# Reading a minibinder interface on a stress-response A/B barrel protein

The surface covered by this 68-residue helical minibinder was a stretch of β-strands and neighbouring loops on a bacterial stress-response A/B barrel domain-containing protein. It offered a mix of methionines, aromatic rings and charged side chains. All structures and binding effects here were model predictions, so experiments might show something different.

Target sequence: MKSITVQIQPEKSPGIDLARLTELFTALAGRAELVQHHAFDSGTDGGADFNFTFGTRNAGELWRAIVDLIYQAPEHKTHMASASMAMCSGESGWYAYIQLFHRDPSVPVVSAPGI

Starting binder: MSAKKKKAFKALAKRYGVEKSSPLYETLKDMVESVPEITDTSYFMLQIAIHPAKEAHDAKEAAERRRR

Computed backbone of the complex, before any changes:
């Protein structure tokens, strides 16, 4: 089973609607065909961070749903570009994570994942 | 361990409640030592990766209690 985590640092994009994004992630977590379990947490390791983690048997379809629902939504797109990172767990080892999105455009991402 | 790695280790241990007496302490130390350097990317990876290790530990503890 793979996982996808989206981390939002809301202070990096003033005006981001974190409450609405949390509602959208919560609704996504209720789609049992895509999400087998989820865990949301937050912390302040040098700034506020909010983490939305989803356990899935279908990481490709889950990431596509997140992109369509959030990263392609006009009201969230610019904020997510400034404030978010996302990773998918790999098949082997704890360190084998796949970068799905990064707010720093110089960081390579897997833009068309066969995940 | 480098100064940046020591700082990252301490921050992660504090955030996730990994005390020196915890069996997860050495696991977290090994994870931090395994990354080439601390960046926004590798720190995020460490934050994500510690959760499966903690969940496995908590599940083992719960199973042992049920066998009492």
């Amino acid at each position: 089973m793979k996982s996808i985590t989206v981390q939002i640092q809301p202070e990096k994009s003033p005006g981001i609607d974190l409450a609405r994004l949390t509602e959208l992630f919560t609704a996504l977590a209720g789609r049992a065909e895509l999400v087998q379990h989820h865990a949301f947490d937050s912390g302040t390791d040098g700034g506020a961070d909010f983490n939305f983690t989803f356990g899935t048997r279908n990481a490709g379809e889950l990431w596509r749903a997140i992109v369509d629902l959030i990263y392609q939504a006009p009201e969230h797109k610019t904020h997510m570009a400034s404030a978010s990172m996302a990773m998918c767990s790999g098949e082997s080892g704890w360190y084998a994570y796949i970068q799905l999105f990064h707010r720093d455009p110089s960081v390579p991402v897997v833009s068309a994942p066969g995940i | 361990m480098s100064a940046k790695k020591k700082k990252a280790f301490k921050a992660l241990a504090k955030r996730y409640g990994v005390e020196k007496s915890s069996p997860l302490y050495e696991t977290l130390k090994d994870m931090v030592e395994s990354v080439p350097e601390i960046t926004d990317t590798s720190y995020f990876m460490l934050q994500i990766a510690i959760h499966p290790a903690k969940e496995a530990h908590d599940a083992k503890e719960a199973a042992e209690r049920r066998r009492r």

At the start, the binder's helix 3 made most of the contacts, helix 2 touched target W94, and helix 1 reached a cluster of target aspartates. Every substitution below was in the binder, and each variant was compared with the parent sequence, meaning the best design up to that point.

## Variant 1

R15→Q + Y43→N was predicted to bind far more weakly. In the parent sequence, R15 on helix 1 formed salt bridges with target D41, D45 and D49, while Y43 on helix 3 hydrogen-bonded to the same D45. Glutamine has no charge and asparagine has much less reach than tyrosine, so both holds on this acidic patch probably suffered. No reliable binding arrangement emerged.

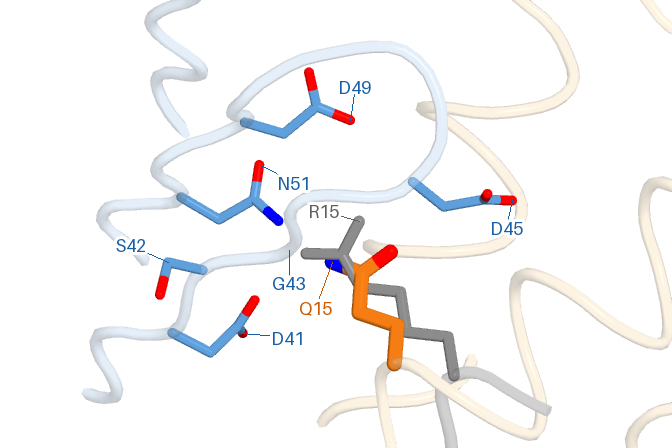
R15→Q near target D41, D45 and D49, with the old side chain in gray, the new one in orange and target residues in blue. Here and below, any dashes link polar atoms that lie close in one sampled model; a bond that most other predictions lack is treated as absent in the text.

## Variant 2

With S2→E + M45→A + D58→E, predicted binding was weaker. Binder positions 2 and 58 had no lasting target contact before or after. M45, on helix 3, had rested against target M87, Y95 and Y97, whereas alanine reached only M87 and Y97. Target Y97 also lost its contact with binder I48 and gained one with binder T41. A methyl group probably filled this hydrophobic patch too sparsely.

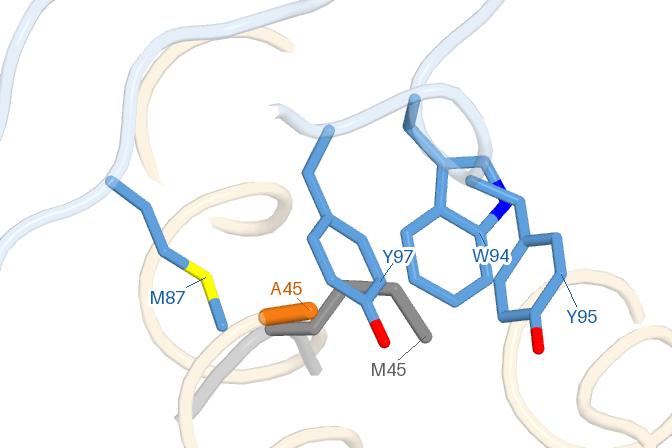
M45→A beside target M87, W94, Y95 and Y97.

## Variant 3

M31→L + F44→H was predicted to bind much more weakly, and could not be placed on the target with confidence. M31 on helix 2 had leaned on target W94, and F44 on helix 3 had nestled among target T5, Q7, M85, A86 and M87. Histidine's smaller, more polar ring may have suited that site poorly, though the branched leucine could also have contributed.

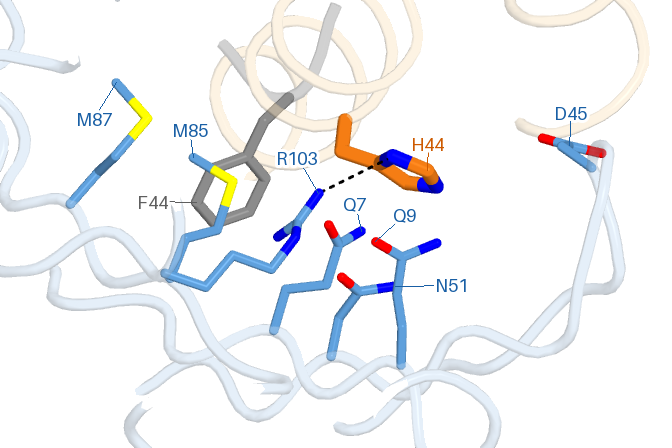
F44→H near target Q7, M85 and M87.

## Variant 4

The model predicted weaker binding for R15→N + P52→F. Asparagine gave up the arginine's salt bridges, instead touching target G43 and hydrogen-bonding to the backbone of target T44. On helix 3, F52 reached target S3 and T53, where proline had made no stable contact, and binder Q47 added a hydrogen bond to target D49. These gains apparently did not make up for the lost charge pairing.

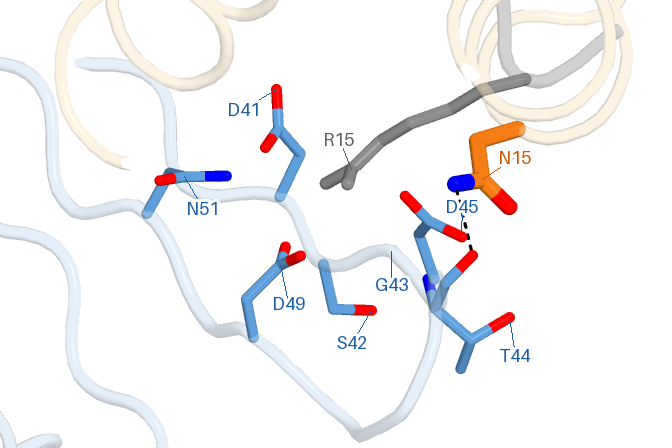
R15→N near target D41, G43, T44, D45 and D49.

## Variant 5

M45→L + A49→G was predicted to bind more tightly and became the parent sequence. L45 kept the contacts with target M87 and Y97 and exchanged Y95 for W94. Binder A49, also on helix 3, had lain against target W94 and Y97, but glycine only grazed W94. Elsewhere, binder Y16 gained a hydrogen bond to target D41 and binder Q47 one to target N51, while binder I48 lost touch with target Y97.

Leucine preserved the hydrophobic bulk that alanine had lacked, and the smaller residue at 49 may have let the helix settle differently. Neither substitution was tried alone, so the credit belonged to the pair.

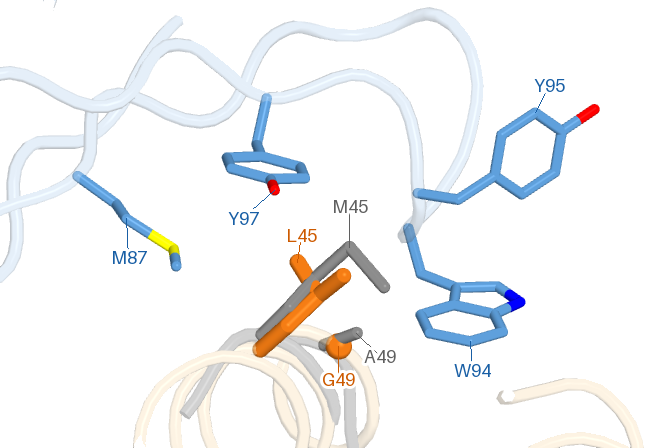
M45→L + A49→G beside target M87, W94, Y95 and Y97.

## Variant 6

Predicted binding fell sharply with M31→F + D40→I. The binder adopted a different orientation, with F31 against target Y95 and Y97, whereas M31 had met W94. D40 on helix 3 had touched target M85 and formed a salt bridge with target R103, but isoleucine merely brushed target D45. The lost charge, the bulkier ring or both may have disfavored the original fit.

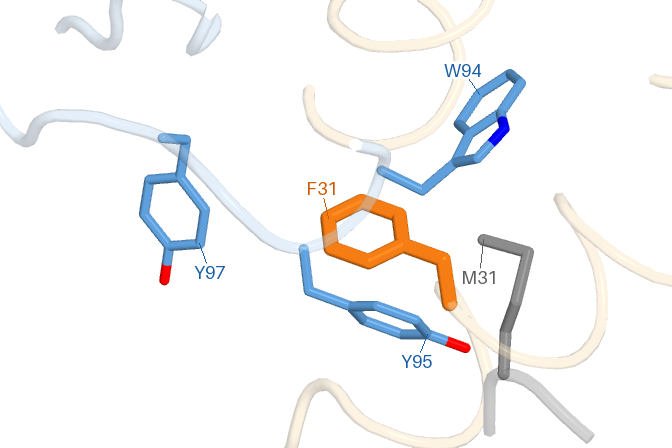
M31→F with target W94, Y95 and Y97.

## Variant 7

M31→L + F44→P was also predicted to bind far more weakly, with no dependable placement. Besides altering the side chain next to target W94, it removed the ring that spanned target T5, Q7 and M85 to M87. Proline lacks a backbone NH as well, and could have distorted helix 3.

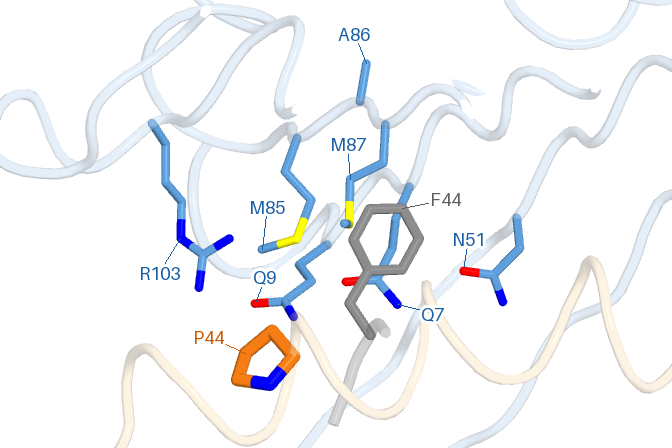
F44→P near target Q7, M85, A86 and M87.

## Variant 8

For F44→L + L45→Q, the prediction was much weaker binding. The binder shifted, and L44 kept no persistent target contact. Q45 hydrogen-bonded to target Q7, D49 and N51, away from the M87, W94 and Y97 patch that leucine had occupied. New hydrogen bonds seemed a poor trade for the hydrophobic packing of these adjacent residues.

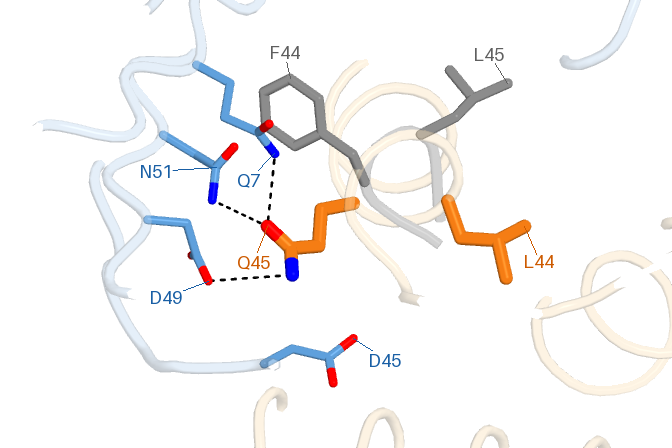
L45→Q + F44→L near target Q7, D45, D49 and N51, with the old binder laid onto the new pose.

## Variant 9

D40→E + F44→I + Q47→D was predicted to bind far more weakly, and its position on the target was uncertain. Glutamate lengthened the side chain that had paired with target R103, and isoleucine replaced the broad ring at 44. Q47 on helix 3 had hydrogen-bonded to target Q7 and N51. An aspartate there was shorter and may have been repelled by the nearby acidic patch.

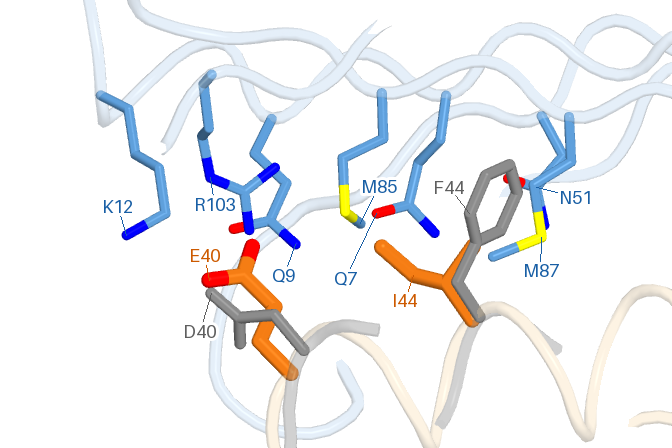
F44→I + D40→E near target Q7, M85, M87 and R103, with the variant laid onto the earlier design's pose.

## Variant 10

A53→L + A63→R + R66→L was predicted to bind more tightly and was carried forward as the parent sequence. These positions lay in the later part of helix 3, and none held a contact with the target before or after. An effect on the helix itself was possible, but the contacts did not explain the gain.

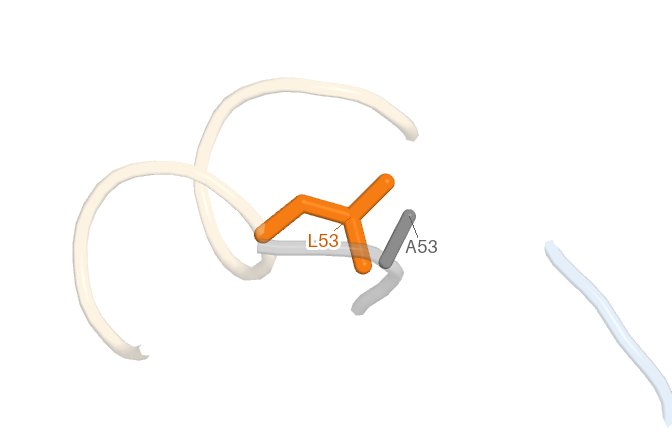
A53→L, with no target residue close enough to draw.

## Variant 11

V18→I + H57→Q left predicted binding essentially unchanged, so the parent sequence stayed. Position 18 sat in a binder loop and position 57 on helix 3. Neither engaged the target consistently with the old or the new side chain.

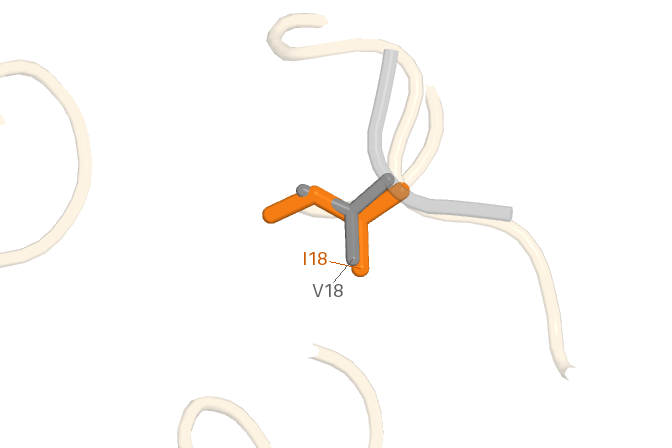
V18→I, with no target residue near enough to show.

## Variant 12

K6→E + H57→Q was predicted to bind about as tightly as the parent sequence and was not kept. The charge reversal on helix 1 probably mattered little because position 6, like 57, stayed out of the interface.

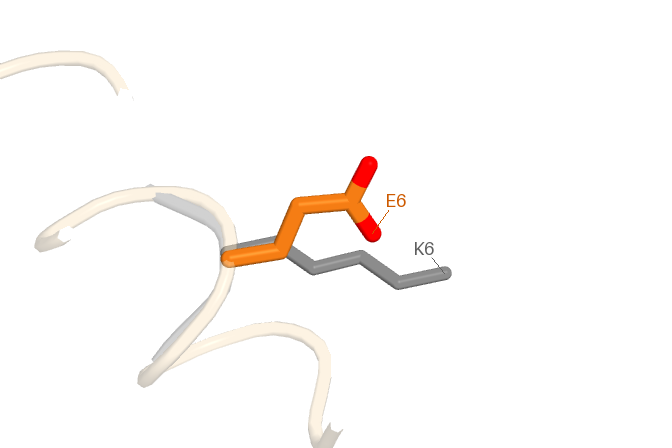
K6→E, with no target residue within drawing distance.

## Variant 13

Much weaker binding was predicted for A11→K + R15→N + F44→Y, which yielded no trustworthy complex. A11 on helix 1 had only skimmed target D45. Lysine there did not rescue a variant that both lost the R15 charge and added a hydroxyl to the ring beside the target's methionines. Asparagine at 15 had still allowed a defined complex in variant 4, so the other substitutions may have added to the damage.

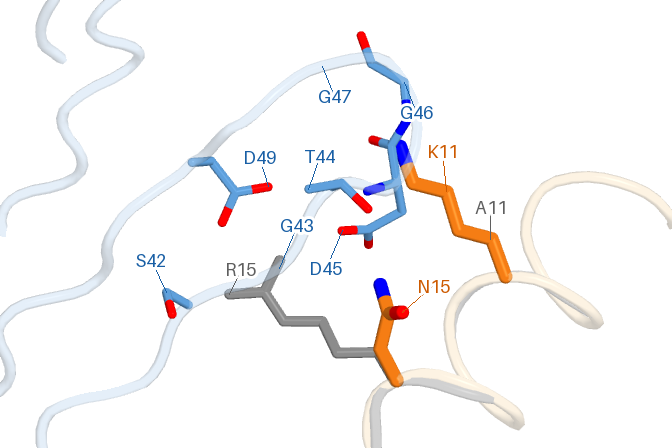
R15→N + A11→K near target S42, D45 and D49, with the variant laid onto the earlier design's pose.

## Variant 14

R15→K + I48→G was predicted to bind far more weakly, with no convincing arrangement. Lysine kept the charge but lacked the broad guanidinium group that had bridged target D41, D45 and D49. Glycine removed the helix 3 side chain that had covered target T5 and M87, and could have loosened the helix. Either change might have been responsible.

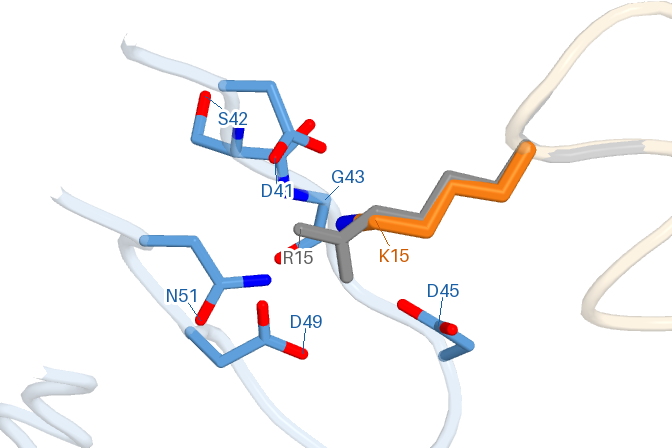
R15→K near target D41, D45 and D49, with the variant laid onto the earlier design's pose.

## Variant 15

With R15→V + D40→P + Q47→V, predicted binding dropped steeply and the binder had no reliable position. The new side chains could supply neither the salt bridges from R15 and D40 nor the hydrogen bonds from Q47, which in this parent sequence reached target Q7, D45, D49 and N51. Losing so much polar pairing probably explained the result.

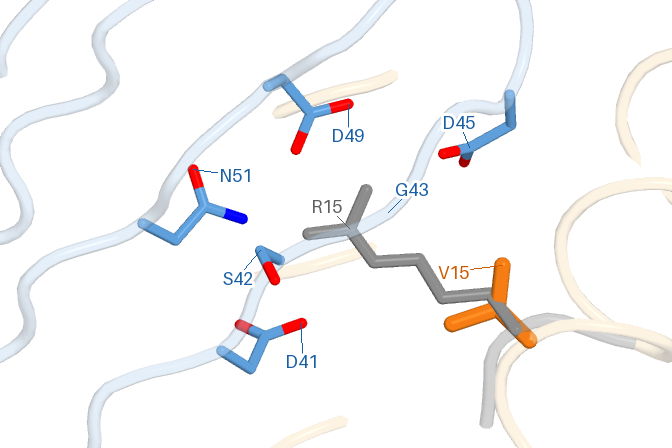
R15→V near target D41, D45 and D49, with the variant laid onto the earlier design's pose.

## Variant 16

A11→G + R15→V was predicted to bind far more weakly, again without a credible placement. Because A11 had hardly met target D45, the likelier cause was a short, nonpolar valine facing the aspartates that arginine had paired with. Glycine may also have destabilized helix 1.

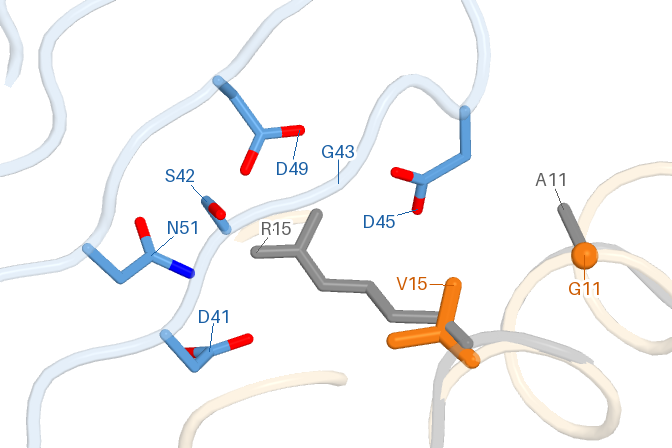
R15→V + A11→G near target D41, D45 and D49, with the variant laid onto the earlier design's pose.

## What this target wants from a binder

The best design was variant 10, which carried M45→L + A49→G + A53→L + A63→R + R66→L. It was predicted to bind far more tightly than the starting binder, with a confidently modelled interface.

Final binder: MSAKKKKAFKALAKRYGVEKSSPLYETLKDMVESVPEITDTSYFLLQIGIHPLKEAHDAKEARERLRR

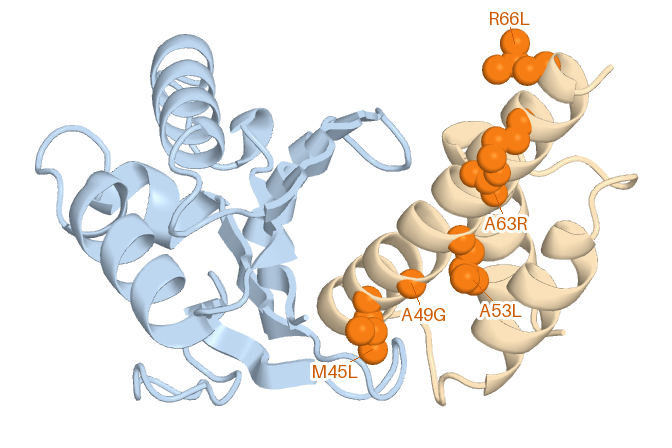
The whole final complex, with the target in pale blue, the binder in pale orange and side chains that differ from the start as orange spheres.

The predictions favored a hydrophobic center on helix 3. Binder F44 lay over target T5, Q7 and M85 to M87, L45 against target M87, W94 and Y97, and I48 on target T5 and M87. Binder M31, V35 and L46 surrounded target W94, and glycine at 49 did well when paired with L45.

Around that center, they favored matched polar partners. Binder R15 paired with target D41, D45 and D49, binder D40 with target R103, and binder Q47 hydrogen-bonded to that acidic patch and to target Q7 and N51. Further hydrogen bonds ran from binder Y16 and H51 to target D41, from Y43 to target D45, and from T41 to target H102.

Substitutions always came in groups, so the evidence for any one position was indirect. Still, every variant that replaced binder R15, M31, D40, F44 or Q47 was predicted to bind more weakly, even when the new residue was chemically similar. The predictions therefore favored keeping those side chains and avoiding small or polar residues at 45 and glycine at 48, with more freedom at positions away from the target.